Designing a nanobody against a Brevundimonas DUF6916 protein

The target is a DUF6916 domain-containing protein from unclassified Brevundimonas: MSVESPPMLLQAYHFTPFAGRQWLVDTQPKAITIQLDEVENLRGGMPGGRDPFVLIFSTPWDTLLVEGHYLMRPGQDAEAVSIHLIPTQTAPGPRRKYHAVFN

The starting nanobody, numbered sequentially along its chain: EVQLVESGGGLVQPGGSLRLSCTTSTSISSLNFMGWYRQAPGKQRELVASITSSGITNYADSMKGRFTISRDNARNTVFLEMNNLTTEDTAVYYCNAGRFSGTLYVYDYWGQGTQVTVSS

Modelled complex:
Amino acid sequence: MSVESPPMLLQAYHFTPFAGRQWLVDTQPKAITIQLDEVENLRGGMPGGRDPFVLIFSTPWDTLLVEGHYLMRPGQDAEAVSIHLIPTQTAPGPRRKYHAVFN
Amino acid sequence: EVQLVESGGGLVQPGGSLRLSCTTSTSISSLNFMGWYRQAPGKQRELVASITSSGITNYADSMKGRFTISRDNARNTVFLEMNNLTTEDTAVYYCNAGRFSGTLYVYDYWGQGTQVTVSS
């Protein structure tokens, strides 16, 4: 028996297959590469709501993305997902970090 | 609509092996990820293994070295080879697949599950 499945809100487990892998960000004039470093589950979600989680991304230090919504894809021909990236600590280091929070 | 059909479950003795199959009604290259989850009675559903459209695999730590996920694009099938099974591997195994929608939503598909029972 086939069962039609409606779309659901993104959950942490939808990103786990891509942990440690590079994603493409639809930026102008050309796309850039960003790495998904970690999928972190959070505590304190609303009853009946989505369990909250954070995606932690990074770029090389010489690449800076400002806060914004980006179309990101886990491969060149993959479907995109819209992700709100928020740059975190800007102290010099090997890579720039960004958080995407899903409540 | 994408349909996932699992097969290959059954009763096996400890130390034995099983191969699970998950066949899809669509090209598996059009799905961003596929994988296997399992749920034992009274426990939460847990990841066993996943594979992306590009062939990148991911395994839960306790499964590494015993289980292997693979895909056959021509047959629209993902496999889970399970070796050195123990009674702790007894569970219903579910095939999962997903495709991002370009929004905060995802098309998330689940099979009906196949029982694996490891018992002497």

All structures here are models, so every effect on binding is a prediction rather than a measurement.

What does p.Tyr105Trp do in the binder's CDR3? It is predicted to impair binding. Tyr105 lies against target Pro7, Met8 and Leu9, while the mutant cannot be placed reliably. The larger ring may fit this stretch of loop poorly.

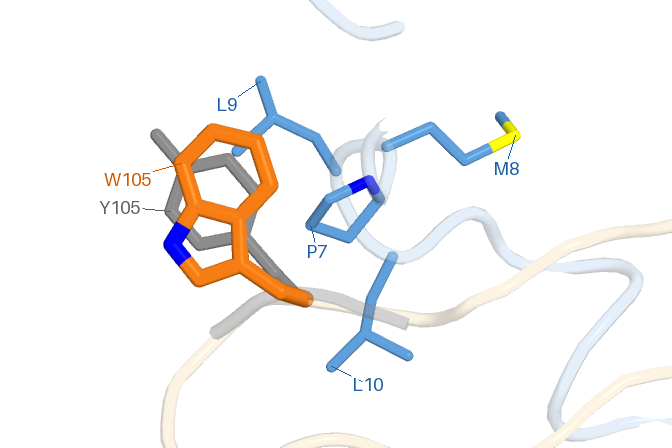
The p.Tyr105Trp change near target Pro7, Met8, Leu9 and Leu10, with the old side chain gray, the new one orange and target residues blue. Here and below, any dashes link polar atoms that lie close in one sampled model; the text counts only contacts that most of the models share.

How does p.Phe100Thr, also in CDR3, fare? This mutant is predicted to bind far worse. Phe100 nestles among target Leu10, Phe18, Trp23, Pro74, Glu79 and Val81, a mostly hydrophobic cluster. Threonine is probably too small and polar to fill that space, and no clear binding arrangement emerges.

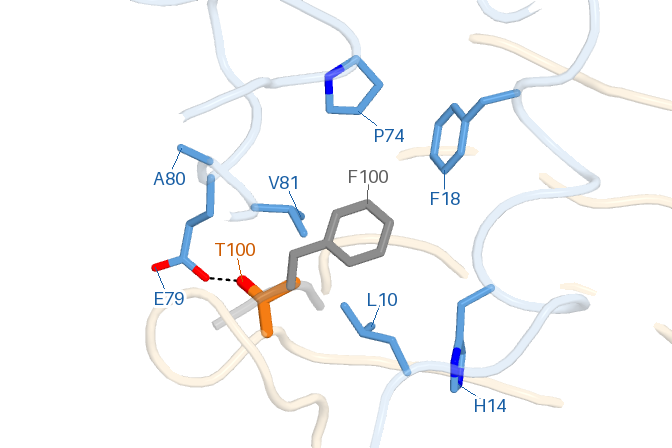
The p.Phe100Thr change with target Leu10, Phe18, Pro74 and Val81.

What about p.Phe100Leu? It is computed to be strongly unfavorable, with an uncertain pose. Leucine keeps the hydrophobic character, so the site around target Phe18 and Trp23 seems to need the size or flat shape of the ring too.

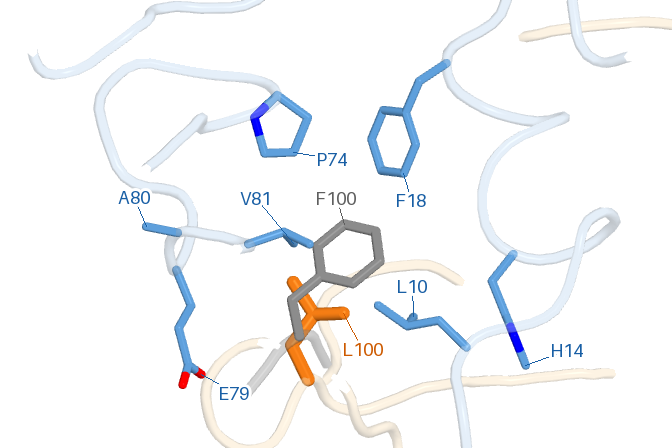
The p.Phe100Leu change among target Leu10, Phe18, Pro74 and Val81.

What happens with p.Asn32Arg in CDR1? Binding is predicted to be much worse. Asn32 only grazes target Phe18, Pro74, Ala78 and Glu79. Arginine could in principle pair with the glutamate, but the model finds no dependable fit, perhaps because the long side chain lacks room.

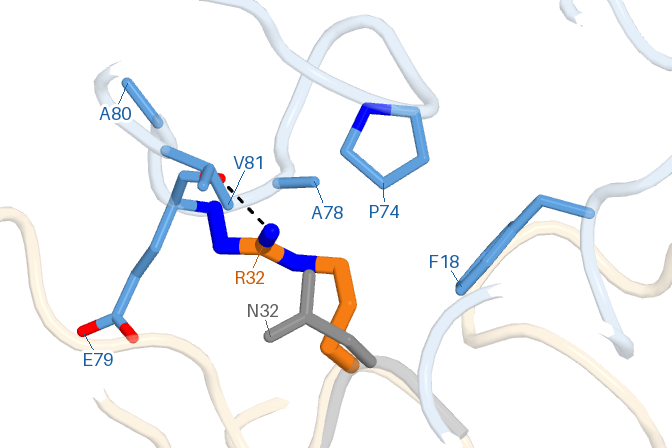
The p.Asn32Arg change beside target Phe18, Pro74, Ala78 and Glu79.

And next door, p.Phe33Lys? It is predicted to impair binding severely. The binder's Phe33 rests on His14, Pro17 and Phe18 of a target helix, whereas the mutant's position is unresolved. A flexible, charged chain is probably a poor partner for those rings.

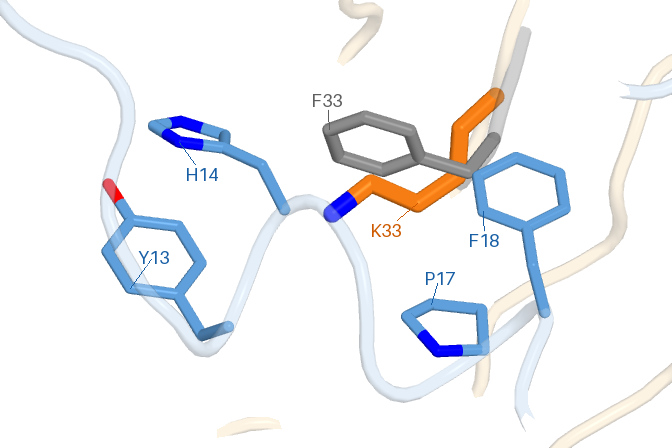
The p.Phe33Lys change facing target His14, Pro17 and Phe18.

How does CDR3 respond to p.Val106Phe? The change is computed to be unfavorable. Val106 forms a backbone hydrogen bond with target Met8 and tucks against Met8, Leu10 and His14. Phenylalanine leaves the pose in doubt, possibly by crowding that close approach.

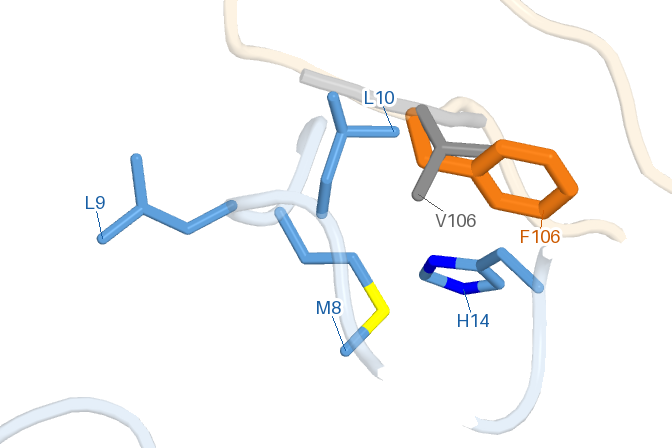
The p.Val106Phe change with target Met8, Leu10 and His14.

What comes of p.Asp108Tyr, further along CDR3? Predicted binding is about the same, so the baseline stands. Asp108 contacts target Met8, Tyr13 and His14, hydrogen bonding to Tyr13. Tyrosine keeps the Met8 contact but bonds to His14 instead, and its backbone pairs with target Ser5.

Elsewhere, binder Leu4, Asn32 and Tyr109 gain contacts with target Ser2, Glu79 and Glu4, respectively. Binder Glu1 loses its bond to target Ser5, and binder Phe33 and Ser50 leave target Pro17. The gains and losses appear to cancel.

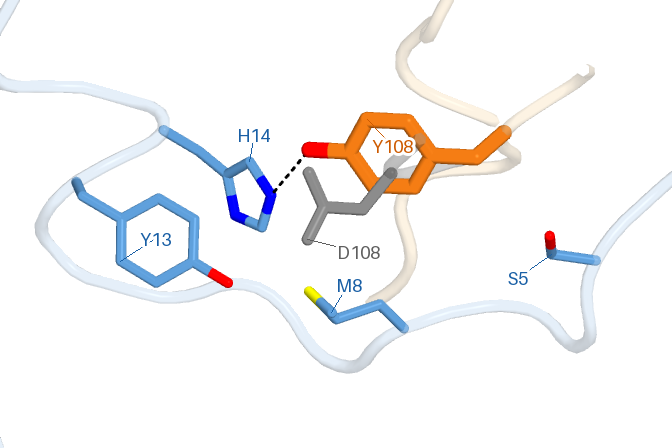
The p.Asp108Tyr change with target Ser5, Met8, Tyr13 and His14.

Where does p.Phe100Gln leave the binder? It is predicted to bind much worse, and the complex is poorly defined. Like threonine and leucine, glutamine lacks the ring that seems to anchor CDR3 between target Leu10, Phe18 and Val81.

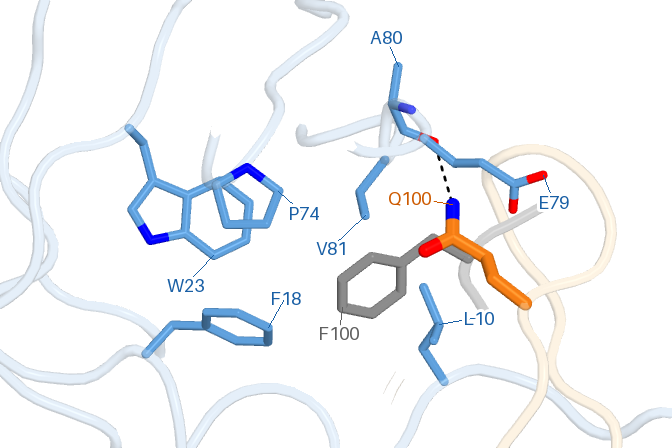
The p.Phe100Gln change amid target Leu10, Phe18, Trp23 and Val81.

What is the effect of p.Asp108Phe? It is predicted to impair binding. The aspartate's hydrogen bond to target Tyr13 is impossible for phenylalanine, and no trustworthy pose results. Since tyrosine differs only by a hydroxyl and is tolerated, a well-placed polar group probably matters here.

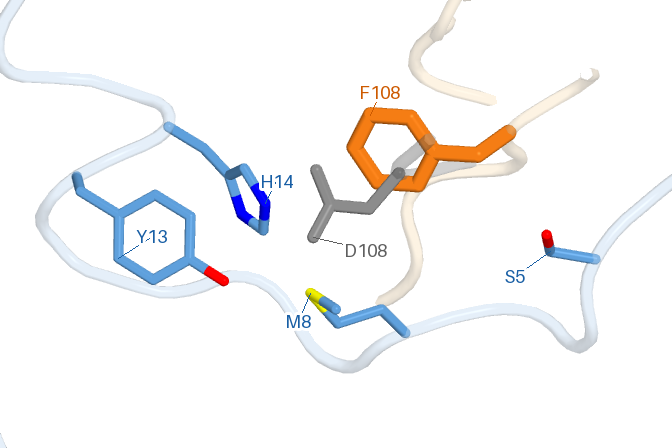
The p.Asp108Phe change near target Met8, Tyr13 and His14.

What does p.Ser54Gly do in CDR2? It is predicted to improve binding, and this mutant becomes the baseline. Neither residue touches the target consistently, so contacts do not explain the gain. Glycine may let the loop turn more easily.

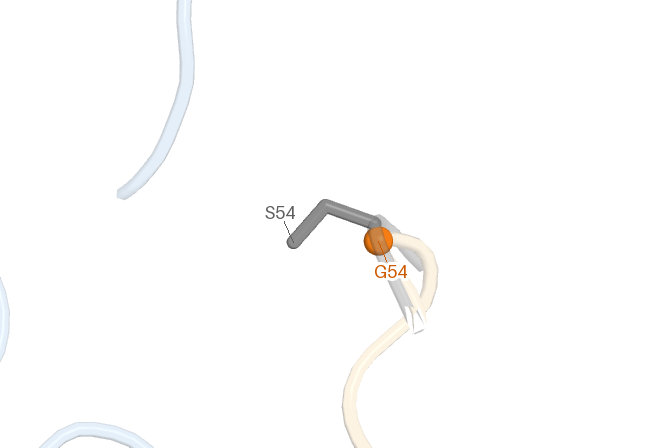
The p.Ser54Gly change, with no target residue close enough to draw.

How does p.Ser29Ile + p.Ile56Gln + p.Ser101Asn, spanning the three CDRs, compare? The mutant is predicted to bind better, and all three changes enter the baseline. Binder position 29 has no lasting target contact either way, and Gln56 leans on target Arg21 as isoleucine did. Where Ser101 only brushed target Ala80, Asn101 makes a backbone hydrogen bond with it.

Meanwhile, binder Leu104 trades its backbone bond with target Leu10 for packing against Ser82. CDR3 may be seated better, but no single change can be given the credit.

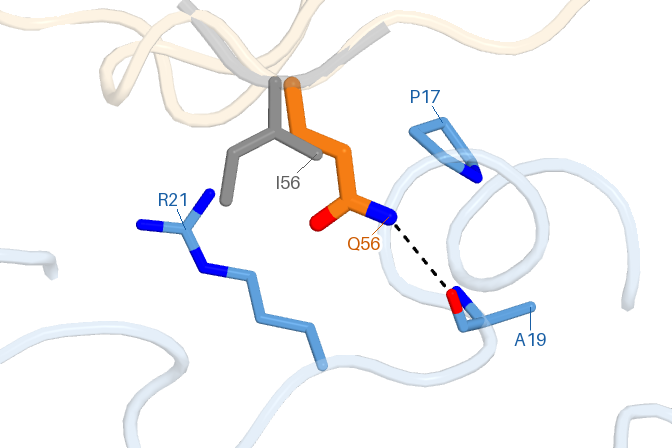
The p.Ile56Gln change with target Pro17, Ala19 and Arg21.

What about p.Asp108Trp on this baseline? It is computed to be highly unfavorable. Asp108 now hydrogen bonds to both target Tyr13 and His14, while the mutant has no convincing placement. Tryptophan is bulkier than the tolerated tyrosine and may be unable to position its polar group usefully.

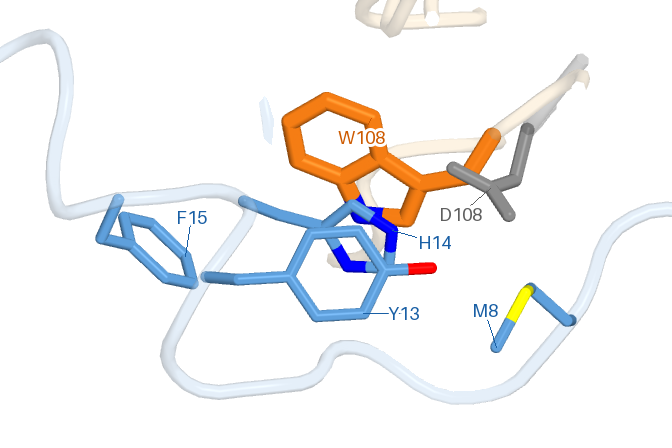
The p.Asp108Trp change laid onto the earlier design's pose, near target Met8, Tyr13 and His14.

What follows from p.Arg99Trp in CDR3? A large loss of binding is predicted. In this baseline, Arg99 forms a salt bridge with target Glu4. Tryptophan gives no reliable complex, plausibly because it puts a rigid, neutral ring near acidic target residues.

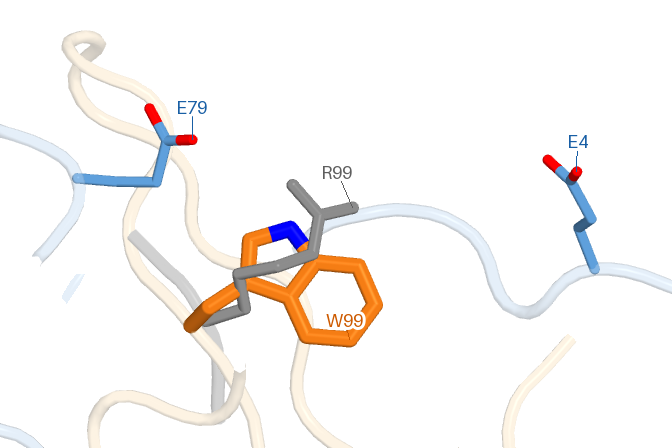
The p.Arg99Trp change with target Glu4 and Glu79.

How does p.Tyr105Met + p.Val106Phe + p.Tyr107Trp turn out? The combination is predicted to impair binding sharply. The original CDR3 residues track the target's N-terminal loop, with Tyr105 on Pro7 to Leu9, Val106 bonded to Met8, and Tyr107 against Glu4, Pro6 and Pro7. The mutant's fit is uncertain. Phe106 was already unfavorable alone, but the other changes' shares cannot be separated.

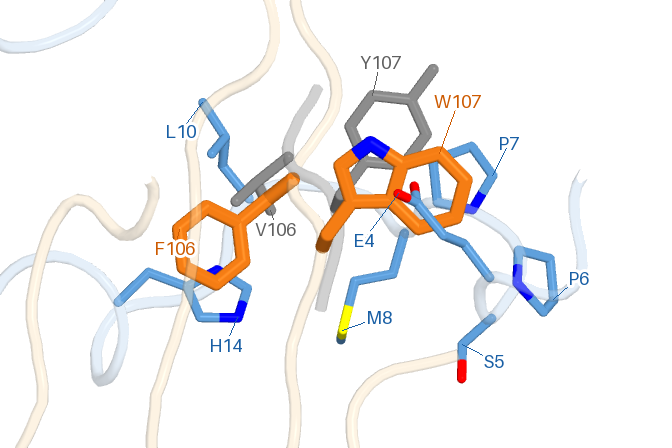
The p.Val106Phe + p.Tyr107Trp changes along target Glu4 to Met8, Leu10 and His14.

And p.Asn32Tyr + p.Asn96Thr + p.Tyr107Leu? This mutant is predicted to bind far worse. In the baseline, Asn32 hydrogen bonds to the backbone of target Glu79, Asn96 at the base of CDR3 skims target Tyr13, and Tyr107 covers target Pro6 and Pro7. The mutant does not dock with any certainty. Losing the asparagine's amide or the ring against the prolines could each contribute.

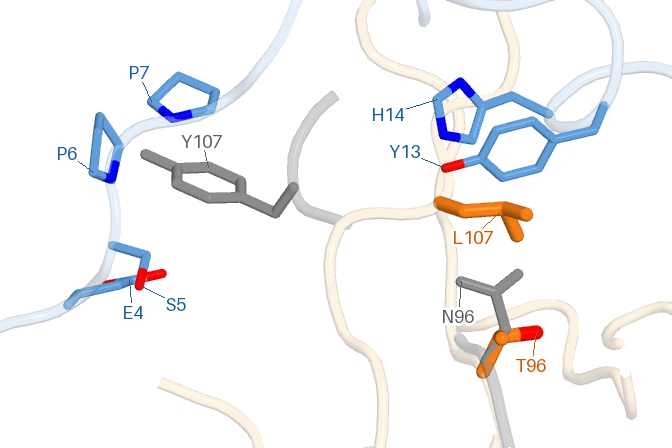
The p.Tyr107Leu + p.Asn96Thr changes laid onto the earlier design's pose, with target Pro6, Pro7 and Tyr13.

What does p.Gly54Ser + p.Phe100Leu + p.Tyr105Trp bring? It is computed to be very unfavorable, and its pose is unclear. It reverses the helpful glycine change, removes the ring from the cluster around target Phe18, and enlarges the one beside target Pro7. That agrees with the earlier single changes.

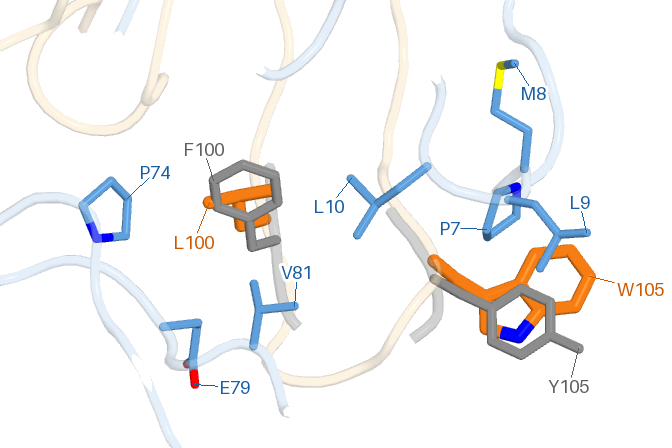
The p.Phe100Leu + p.Tyr105Trp changes with target Pro7, Met8, Leu9, Pro74 and Val81.

How does CDR1 take p.Phe33Trp? The mutant is predicted to bind worse. Trp33 touches target His14, Pro17 and Phe18 just as phenylalanine does, but binder Asp108 loses its hydrogen bond to His14. An aromatic ring seems to suit this helix better than lysine, though the larger one may disturb its neighbors.

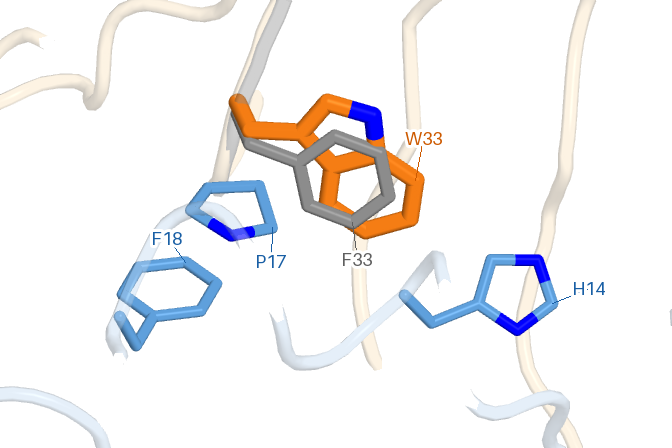
The p.Phe33Trp change against target His14, Pro17 and Phe18.

What happens with p.Leu104Gly in CDR3? It is computed to be favorable and joins the baseline. Leu104 rests against target Ser82, whereas glycine makes only glancing contact with Met8, Leu9, Leu10 and Ser82. The contacts offer no clear reason for the gain, though a more flexible backbone might help CDR3 settle.

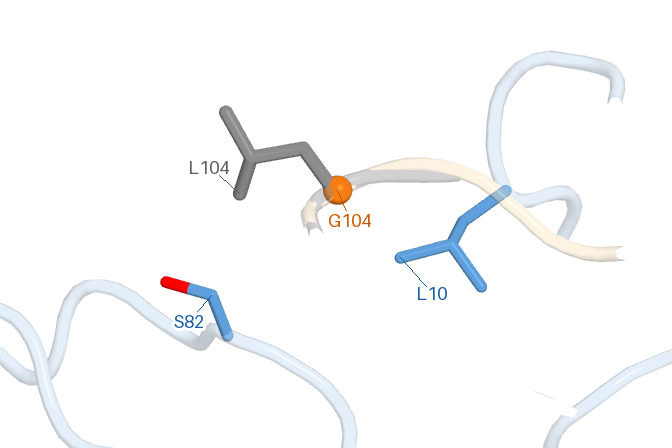
The p.Leu104Gly change between target Leu10 and Ser82.

How does p.Phe100Leu fare with Gly104 in place? It is predicted to impair binding greatly. Leucine keeps contact with target Pro74 and Val81 but loses Leu10, Phe18, Trp23, Glu79 and Ala80. Binder Gly104 gains a backbone bond to target Leu10, but hydrogen bonds from binder Glu1, Asn32 and Asn101 to target Ser5, Glu79 and Ala80, respectively, disappear. The phenyl ring appears both to fill its site and to steady the surrounding interface.

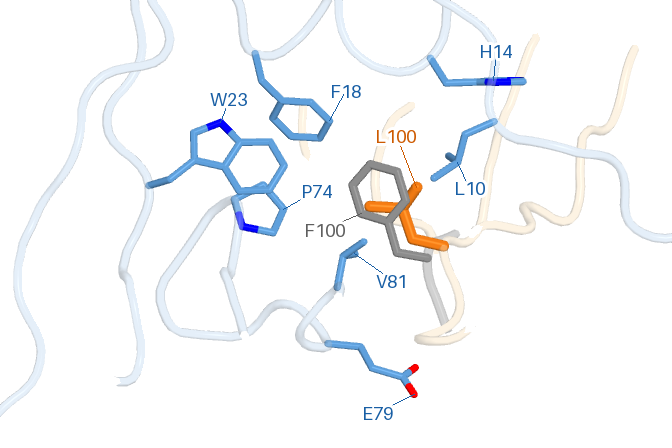
The p.Phe100Leu change with target Leu10, Phe18, Trp23, Pro74 and Val81.

The best design overall carries p.Ser29Ile + p.Ser54Gly + p.Ile56Gln + p.Ser101Asn + p.Leu104Gly. Its interface is modeled with confidence, and it is predicted to bind far better than the starting nanobody.

Its sequence is: EVQLVESGGGLVQPGGSLRLSCTTSTSIISLNFMGWYRQAPGKQRELVASITSGGQTNYADSMKGRFTISRDNARNTVFLEMNNLTTEDTAVYYCNAGRFNGTGYVYDYWGQGTQVTVSS

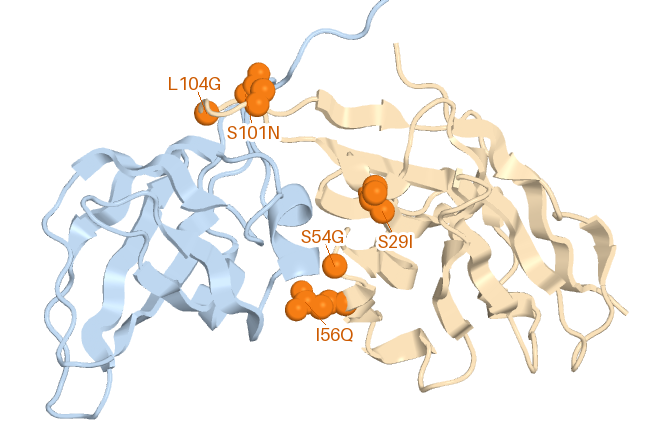
The final complex, with the target pale blue, the binder pale orange and side chains that differ from the start as orange spheres.

For this target, the predictions favor phenylalanine at binder position 100, filling the cluster around target Leu10, Phe18, Trp23 and Val81, and at 33, against the helix bearing His14, Pro17 and Phe18. Along the target's N-terminal loop, they favor tyrosine at binder position 105 and compact valine at 106, with Tyr107 retained against the prolines. Binder position 108 seems to need a polar group that reaches target Tyr13 or His14, as with aspartate or tyrosine. Binder Asn32 and Arg99, both contacting target Glu79 in the final model, are best kept.

Backbone hydrogen bonds also carry the interface, joining binder residues 101 to 103 to target Ala80 and Ser82, and binder Val106 to target Met8. Glycine is favored at binder positions 54 and 104, where a side chain appears to add little. The predictions argue against nonaromatic residues at 100, lysine at 33, arginine at 32, phenylalanine at 106 or 108, and tryptophan at 33, 99, 105 or 108.